# Fitting a nanobody to a RelE/ParE family toxin

The site on this target, a bacterial RelE/ParE family toxin from a type II toxin-antitoxin system, posed a mixed chemical problem. It combined hydrophobic side chains with both acidic and basic ones, spread over helices, strands and loops. Covering a greasy surface is generally favorable, but stripping water from the charged groups around it has a cost.

Target sequence: MARRIIWSKNALRDKVWILDYWFKKIGTKTYSRKLNKELKLAIQNLKHFPQMGRLLENTEIRFLVVDYYQIFYNFSDTEIRILHLWDSRRNPEDLIIEN

Starting nanobody: EVQLVESGGGVVQPGRSLRLSCAASGFTISDDSMHWVRQAPGKGLEWIGNIYDDGGTEYNPSLKSLVTISRDDSTNTLYLQMNSLRAEDTAIYYCARVNFGPSEYGRVYWGKGTLVTVSS

The predicted pose of the binder on its target:
């Protein structure tokens, strides 16, 4: 059975911020559109293979990498919840995953 | 080009053990998360477990006592040891590479599969 994809408010905010950042930095939407497509494709894999992401030790949270971005998520039998998007080139000590 | 070739399948009696191999080429096996997944006839994919780049392992709780995943970095080969086999372990067994690096963007590469038949 395919799980539903649920975006948290934090993850939606992260995505909007990231795509807007690159649009403003580059001046076109070429990279932003490419990144958005790649995010969609990677997340679709989770519907049938949610264990593919790396498990954060002592949690139920996993993450995938798309380009330089980590997609943090958890899952149940029915849902994949996208929790946070994070630039992996930033200091990991600054990462706080809420929800 | 990335290739994953499983081997070691065949017909095995219930209660026996079997070791499967997955020969990897086109990438260094210790750079990624490597997974074993199986599909029984007419069923969906069942995740068995994985080994991370640092050598740590994670297993499906329902199979944890029956399986062991390892790798040999010198031969670039992934292994699945299965013990106490039963008829419900009859399946096609796949290895899978999950890339966490920037060049492949969370892409999953599947092997061709090797058939294990547990026959009583």
């Amino acid at each position: 059975m395919a799980r539903r994809i649920i975006w948290s408010k934090n993850a939606l905010r992260d995505k909007v911020w990231i795509l807007d950042y690159w649009f403003k930095k580059i001046g076109t939407k070429t990279y932003s559109r490419k990144l958005n497509k790649e995010l969609k494709l990677a997340i679709q894999n989770l519907k049938h293979f949610p264990q593919m992401g790396r498990l954060l030790e002592n949690t139920e949270i996993r993450f995938l990498v798309v380009d330089y971005y980590q997609i943090f998520y958890n899952f149940s039998d029915t849902e994949i919840r996208i929790l946070h998007l994070w630039d992996s080139r930033r200091n990991p000590e600054d990462l706080i995953i809420e929800n | 080009e990335v290739q994953l070739v499983e081997s070691g399948g065949g017909v095995v009696q219930p209660g026996r053990s079997l070791r499967l191999s997955c020969a990897a080429s086109g990438f260094t096996i210790s750079d990624d998360s490597m997974h074993w997944v199986r599909q029984a006839p007419g069923k969906g994919l069942e995740w068995i477990g994985n080994i991370y780049d640092d050598g740590g392992t994670e297993y499906n709780p329902s199979l944890k006592s029956l399986v062991t995943i390892s790798r040999d970095d010198s031969t670039n080969t992934l292994y699945l040891q299965m013990n106490s086999l039963r008829a419900e372990d009859t399946a096609i067994y796949y290895c899978a590479r999950v890339n966490f690096g920037p060049s492949e963007y969370g892409r999953v590469y599947w092997g061709k599969g090797t058939l294990v038949t547990v026959s009583s």

Numbering runs sequentially along each chain and follows no antibody scheme. In the starting model, the binder's framework joined parts of CDR1 and CDR3 around target Phe49. CDR2 faced the target's Arg54, Leu55 and Arg62, while CDR3 also reached its Glu38, Val66 and Asp67.

Nothing was measured in a lab: the structures were predicted, and each effect was judged by the prediction model's interface score. Each mutant was made from, and compared with, the current lead, meaning the best design up to that point.

## 1. Tyr52→Ser

Putting serine at this CDR2 position made the modelled interaction weaker. Binder Tyr52 had rested against target Arg54 and hydrogen-bonded to the backbone of target Leu55. The mutant could not be placed reliably, but serine probably kept a hydroxyl without the reach to use it.

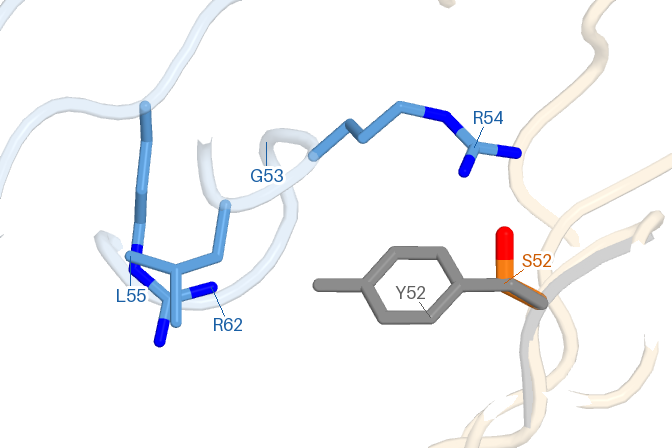
Tyr52→Ser laid onto the earlier design's pose, with the old side chain in gray, the new one in orange, and target Gly53, Arg54, Leu55 and Arg62 in blue. Dashes in these pictures mark polar contacts in a single prediction; the discussion ignores those that don't recur across predictions.

## 2. Tyr52→Leu

Leucine in the same place was inferior to the starting design by the score. No dependable binding arrangement emerged. Leucine offers hydrophobic bulk, but presumably could not replace a flat ring against target Arg54, and its side chain cannot form hydrogen bonds.

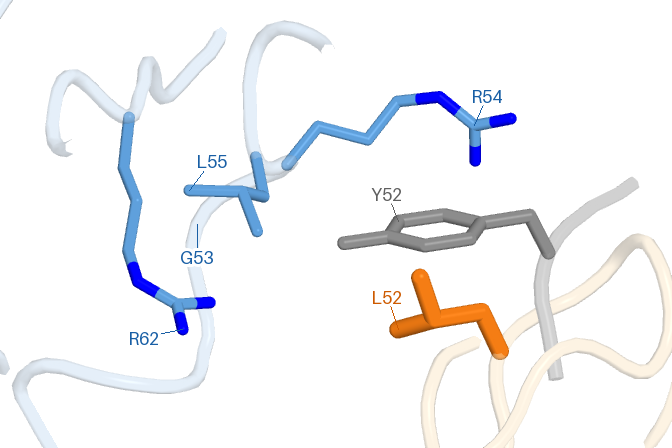
Tyr52→Leu beside target Gly53, Arg54, Leu55 and Arg62.

## 3. Tyr52→Asp

With aspartate replacing binder Tyr52, the modelled interaction got weaker. An acid could in principle pair with target Arg54, but the complex was too uncertain to show that. Charge apparently did not make up for the tyrosine's packing and hydrogen bond.

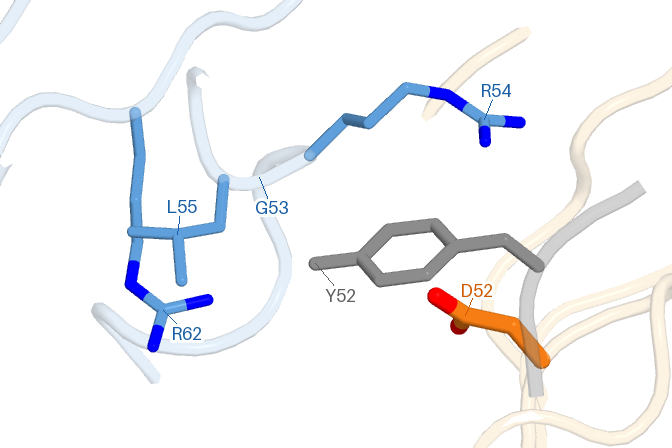
Tyr52→Asp with target Gly53, Arg54, Leu55 and Arg62.

## 4. Tyr52→Trp

The mutant with tryptophan at binder position 52 was inferior by the score, and its placement was unreliable. Aromatic character alone therefore seemed insufficient. Taken together, these substitutions suggested that tyrosine's particular shape and hydroxyl position suited target Arg54 and Leu55, and it stayed.

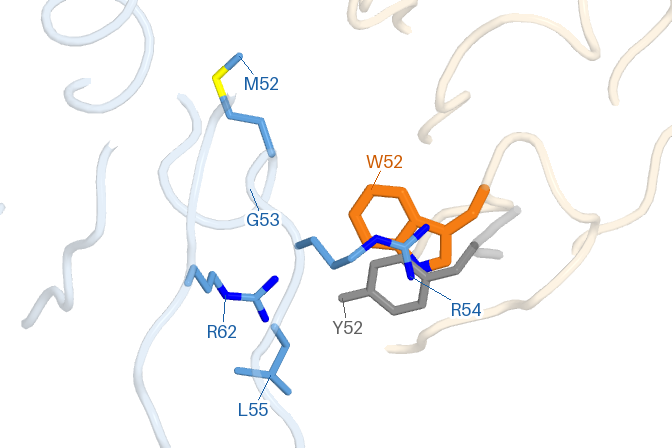
Tyr52→Trp among target Met52, Gly53, Arg54, Leu55 and Arg62.

## 5. Asp53→Gln

Changing the next CDR2 residue to glutamine weakened the modelled interaction. Binder Asp53 had formed a salt bridge with target Arg54, which a neutral amide cannot reproduce. That loss was the likely cause, although the mutant gave no trustworthy structure to inspect.

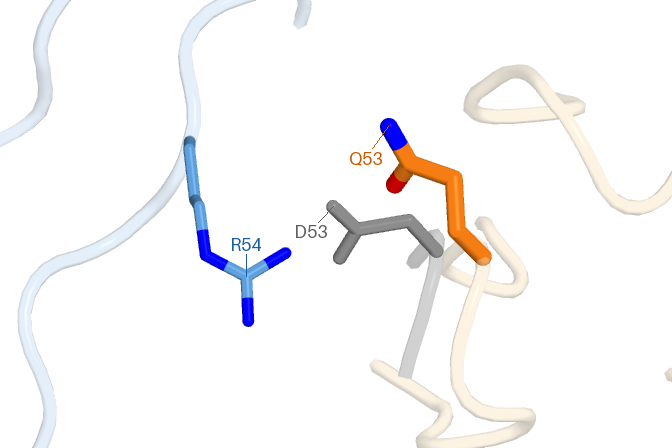
Asp53→Gln next to target Arg54.

## 6. Ser103→Arg

Arginine at position 103 of CDR3 made the modelled interaction stronger, and this mutant became the current lead. Neither the serine nor the arginine held a consistent contact with the target in these models, so the contacts did not explain the gain.

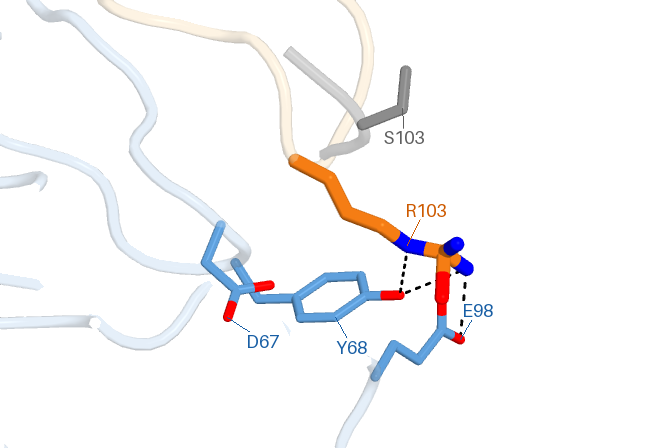
Ser103→Arg with target Asp67, Tyr68 and Glu98.

## 7. Asp53→Tyr

Tyrosine in place of binder Asp53 was far inferior to the current lead by the score. The substitution removed the acid that paired with target Arg54, and the nanobody no longer settled convincingly on the toxin. The bulky ring may have added a steric problem to the loss of charge.

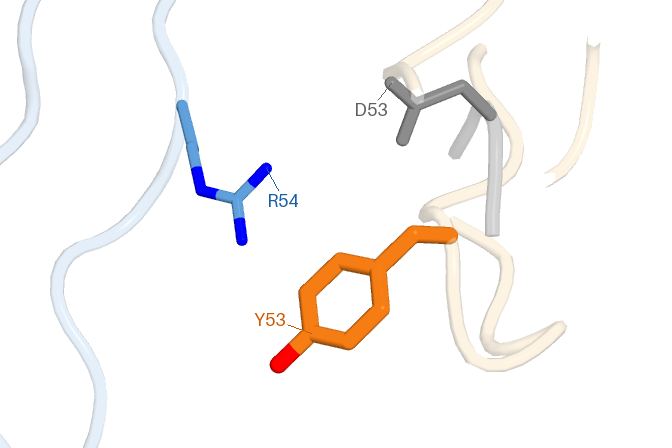
Asp53→Tyr beside target Arg54.

## 8. Arg103→Thr

The modelled interaction became weaker when binder Arg103 was changed to threonine. Neither residue engaged the target persistently, leaving the cause unclear. Both small hydroxyl side chains had now trailed arginine, which was retained.

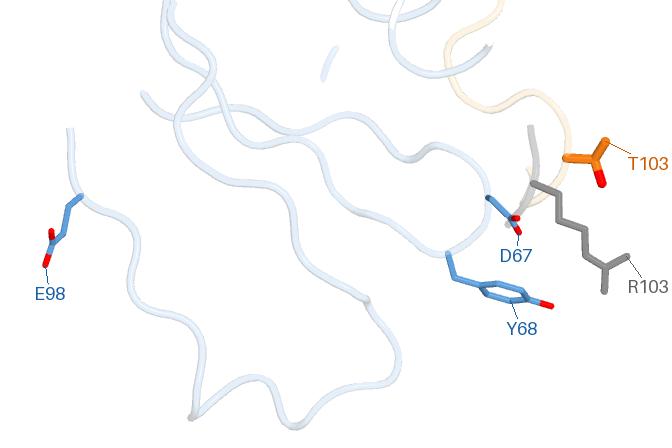
Arg103→Thr shown with target Asp67, Tyr68 and Glu98.

## 9. Phe100→Asp

Aspartate at CDR3 position 100 was superior by the score and was carried forward alongside Arg103. The phenylalanine had lain against target Gly53 and Arg54, whereas the aspartate formed a salt bridge with that arginine. The substitution both added a charge and removed a large ring, so the benefit could have come from an easier fit as well as from the ion pair.

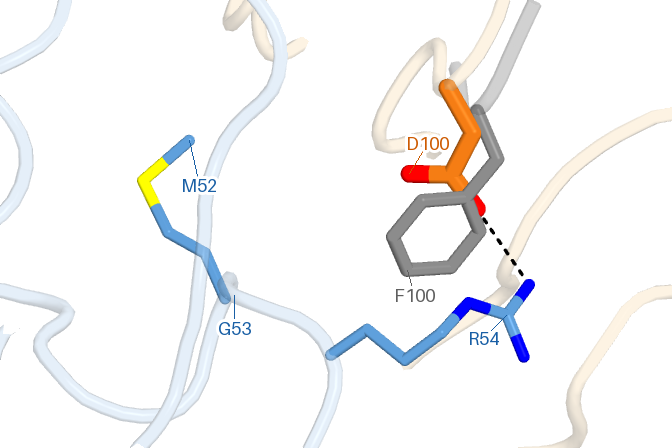
Phe100→Asp near target Met52, Gly53 and Arg54.

## 10. Glu58→Gln

Swapping this CDR2 glutamate for glutamine left the modelled interaction weaker. Binder Glu58 had packed against target Leu55 and made a salt bridge with target Arg62, while glutamine merely grazed the leucine. In CDR3, Pro102 also lost its packing with target Tyr68, and Gly106 its backbone hydrogen bond with target Val65. Because the two side chains are almost the same size, the missing charge was the likeliest cause.

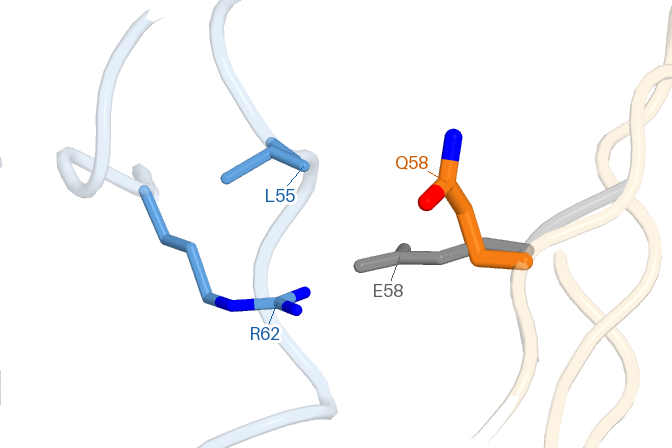
Glu58→Gln alongside target Leu55 and Arg62.

## 11. Tyr105→His

Histidine at CDR3 position 105 left the modelled interaction essentially unchanged. The tyrosine had sat against target Val66 and Asp67; histidine only brushed those two, along with target Lys34, Glu38, Ala42 and Val65. Scattered light contacts may have offset the loss of firmer packing. The current lead kept its tyrosine.

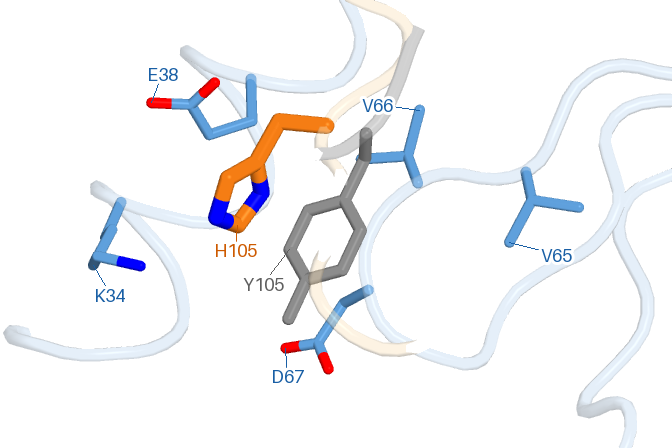
Tyr105→His with target Lys34, Glu38, Val65, Val66 and Asp67.

## 12. His35→Met

By the score, the mutant with methionine at CDR1 position 35 was far inferior. The histidine had packed against target Phe49 and Met52, and without it no reliable complex was predicted. Methionine is chemically compatible with such a greasy patch, so the compact ring may have mattered for its shape or for supporting the nanobody's own structure.

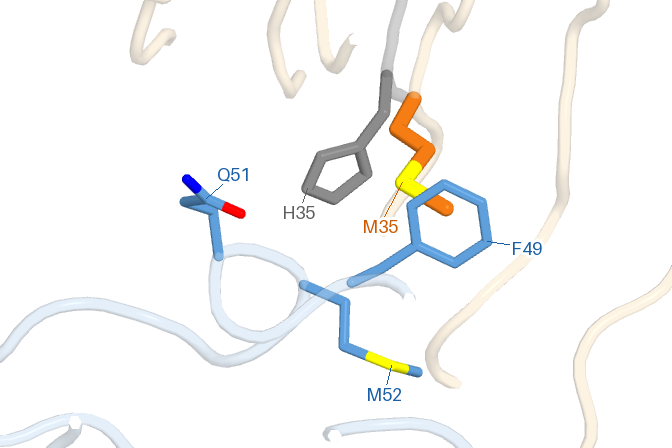
His35→Met near target Phe49, Gln51 and Met52.

## 13. Tyr105→Trp

With tryptophan replacing binder Tyr105, the modelled interaction grew stronger, and the mutant took over as the current lead. Tryptophan preserved the packing against target Val66 and Asp67 and extended it to the target's helical Lys34 and Glu38. The broader ring probably spanned a surface that tyrosine and histidine covered less fully.

Neighboring contacts changed too. Binder Arg103 gained a backbone-to-backbone hydrogen bond with target Asp67, while the backbone of binder Gly106 lost its hydrogen bond to target Asn45.

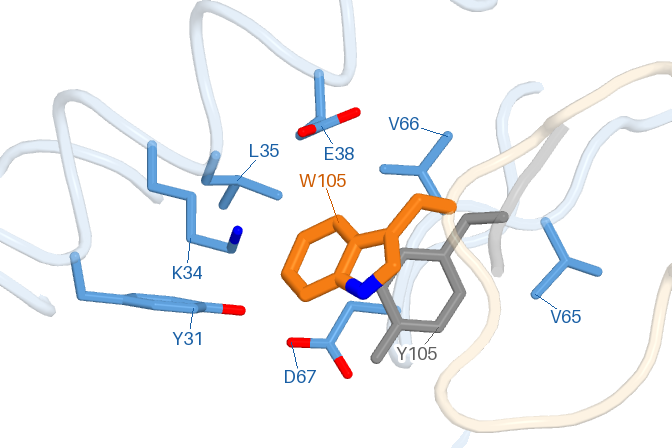
Tyr105→Trp among target Tyr31, Lys34, Leu35, Glu38, Val65, Val66 and Asp67.

## 14. Asp100→Ile

Isoleucine at binder position 100 came out about level with the current lead by the score. It gave up the salt bridge with target Arg54 and made only glancing contact with that residue and target Val65. The ion pair thus looked dispensable, at least with Trp105 present, and aspartate's earlier advantage may have owed more to removing phenylalanine. Asp100 stayed.

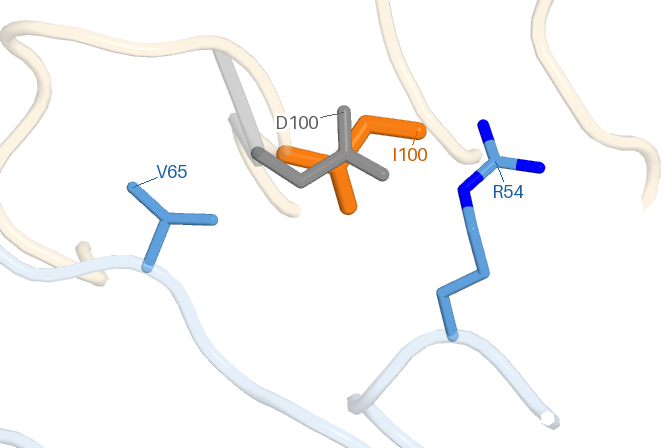
Asp100→Ile beside target Arg54 and Val65.

## 15. Arg107→Lys

Exchanging this CDR3 arginine for lysine made the modelled interaction much weaker. Binder Arg107 had formed a salt bridge with target Glu38, but lysine found no lasting partner despite having the same charge. Binder Arg103 also lost its backbone bond to target Asp67, plus its hydrogen bond and packing with target Tyr68. Arginine's longer reach and forked guanidinium group plausibly anchored this stretch of the loop.

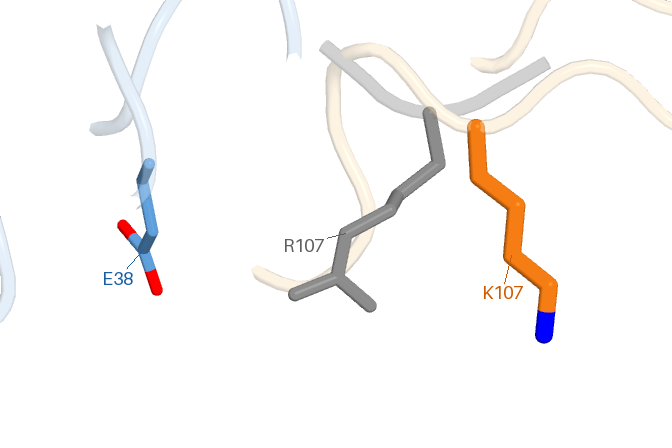
Arg107→Lys next to target Glu38.

## 16. Val98→Ile

Isoleucine at position 98, near the base of CDR3, proved far inferior by the score. The valine had nestled against target Phe49 and Met52, and the mutant could not be positioned with any certainty. Isoleucine is larger by just one methylene group, which suggested that this part of the interface had little spare room.

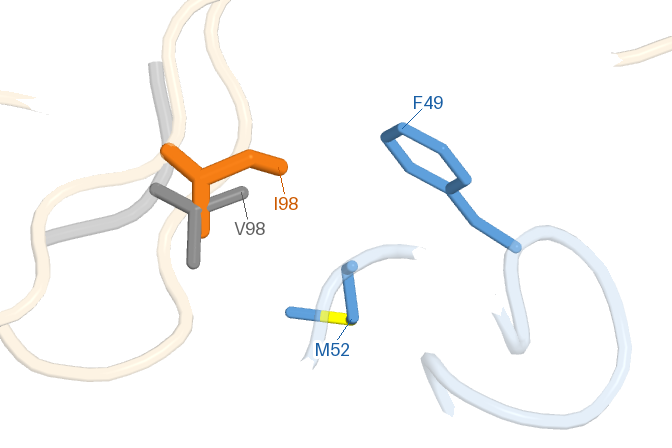
Val98→Ile with target Phe49 and Met52.

## 17. Arg103→Phe

Phenylalanine at binder position 103 gave a weaker modelled interaction. In the current lead, Arg103 both packed against and hydrogen-bonded to target Tyr68, while its backbone bonded to that of target Asp67. Phenylalanine kept the packing and the backbone bond but lost the hydrogen bond to Tyr68. A side chain that was both long and polar seemed to suit this position.

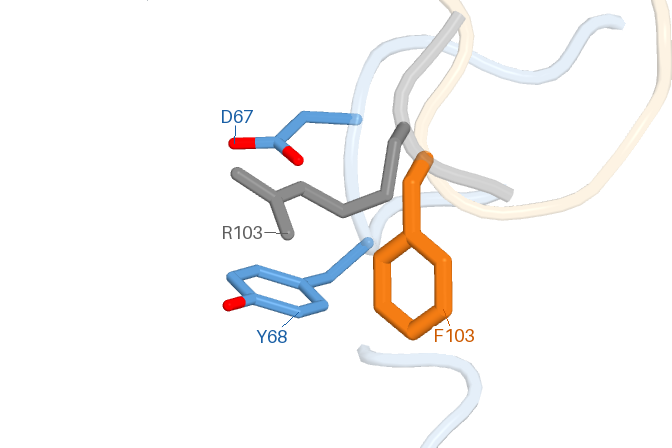
Arg103→Phe alongside target Asp67 and Tyr68.

## 18. Pro102→Lys

Replacing the CDR3 proline with lysine made no appreciable difference to the modelled interaction. Both residues only skimmed target Asp67, and the added positive charge produced no salt bridge. The side chain here appeared to contribute little, and the current lead kept Pro102.

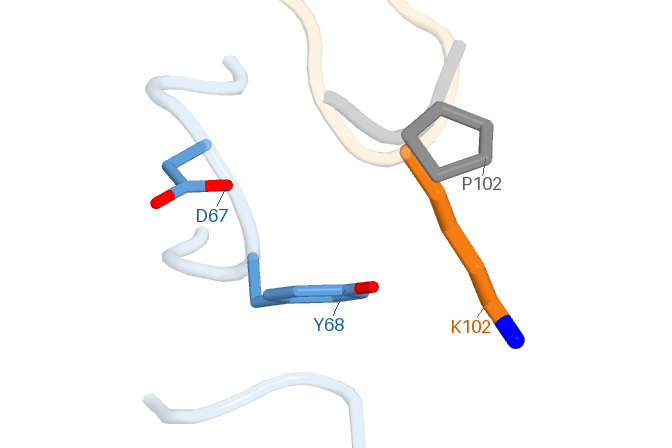
Pro102→Lys near target Asp67 and Tyr68.

## 19. Asp53→Gly

With glycine replacing binder Asp53, the modelled interaction became much weaker. The salt bridge to target Arg54 vanished, with no stable contact in its place. In CDR3, Arg103 and Glu104 lost their backbone bonds with target Asp67, and Arg107 its salt bridge with target Glu38. These distant losses suggested that the CDR2 aspartate helped hold the whole nanobody in position.

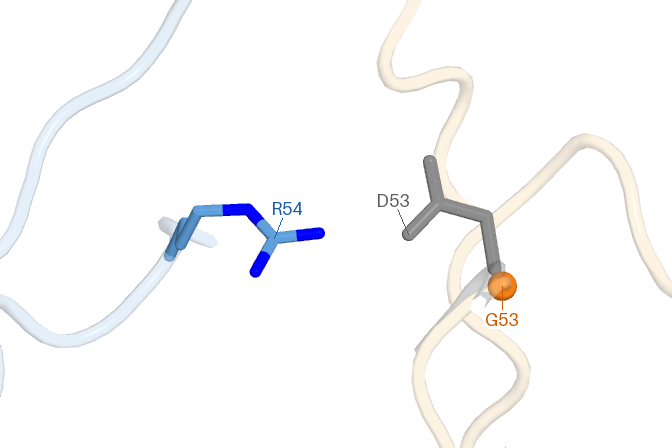
Asp53→Gly beside target Arg54.

## The best design and what the target wants

The best design overall was mutant 13, which carried Phe100→Asp + Ser103→Arg + Tyr105→Trp. It was far superior to the starting nanobody by the score, although its interface was predicted with only moderate confidence.

Final sequence: EVQLVESGGGVVQPGRSLRLSCAASGFTISDDSMHWVRQAPGKGLEWIGNIYDDGGTEYNPSLKSLVTISRDDSTNTLYLQMNSLRAEDTAIYYCARVNDGPREWGRVYWGKGTLVTVSS

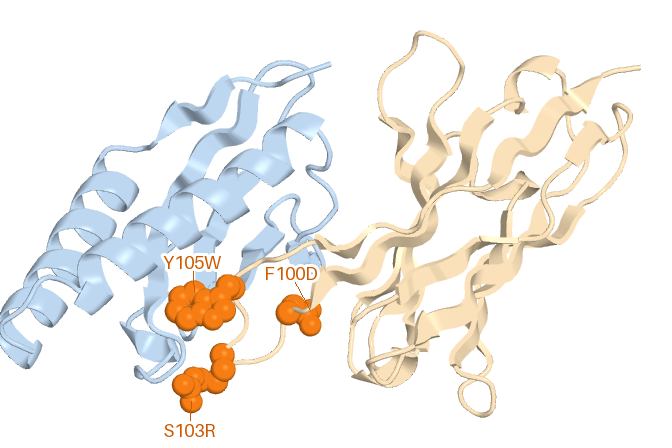
The whole final complex, with the target in pale blue, the binder in pale orange and the side chains that differ from the start as orange spheres.

Around target Phe49, Gln51 and Met52, the predictions favored a close-fitting, largely hydrophobic surface made of binder His35, Val37, Trp47, Val98, Val108 and Trp110. Only His35 and Val98 were varied, and the large penalties argued against methionine at 35 or extra bulk at 98.

In CDR2, they favored tyrosine at 52 to engage target Arg54 and the Leu55 backbone, with acids at 53 and 58 to pair with target Arg54 and Arg62. Every replacement tried at these positions weakened the modelled interaction.

In CDR3, they favored a broad aromatic ring at 105, arginine at 103 against target Tyr68, and arginine at 107 for target Glu38, supported by backbone hydrogen bonds to target Val65 and Asp67. Binder positions 100 and 102 were more forgiving, although phenylalanine at 100 was disfavored. The main thing to avoid was treating similar residues as interchangeable at the anchoring positions: Glu58→Gln, Val98→Ile and Arg107→Lys all looked conservative, and all reduced predicted binding.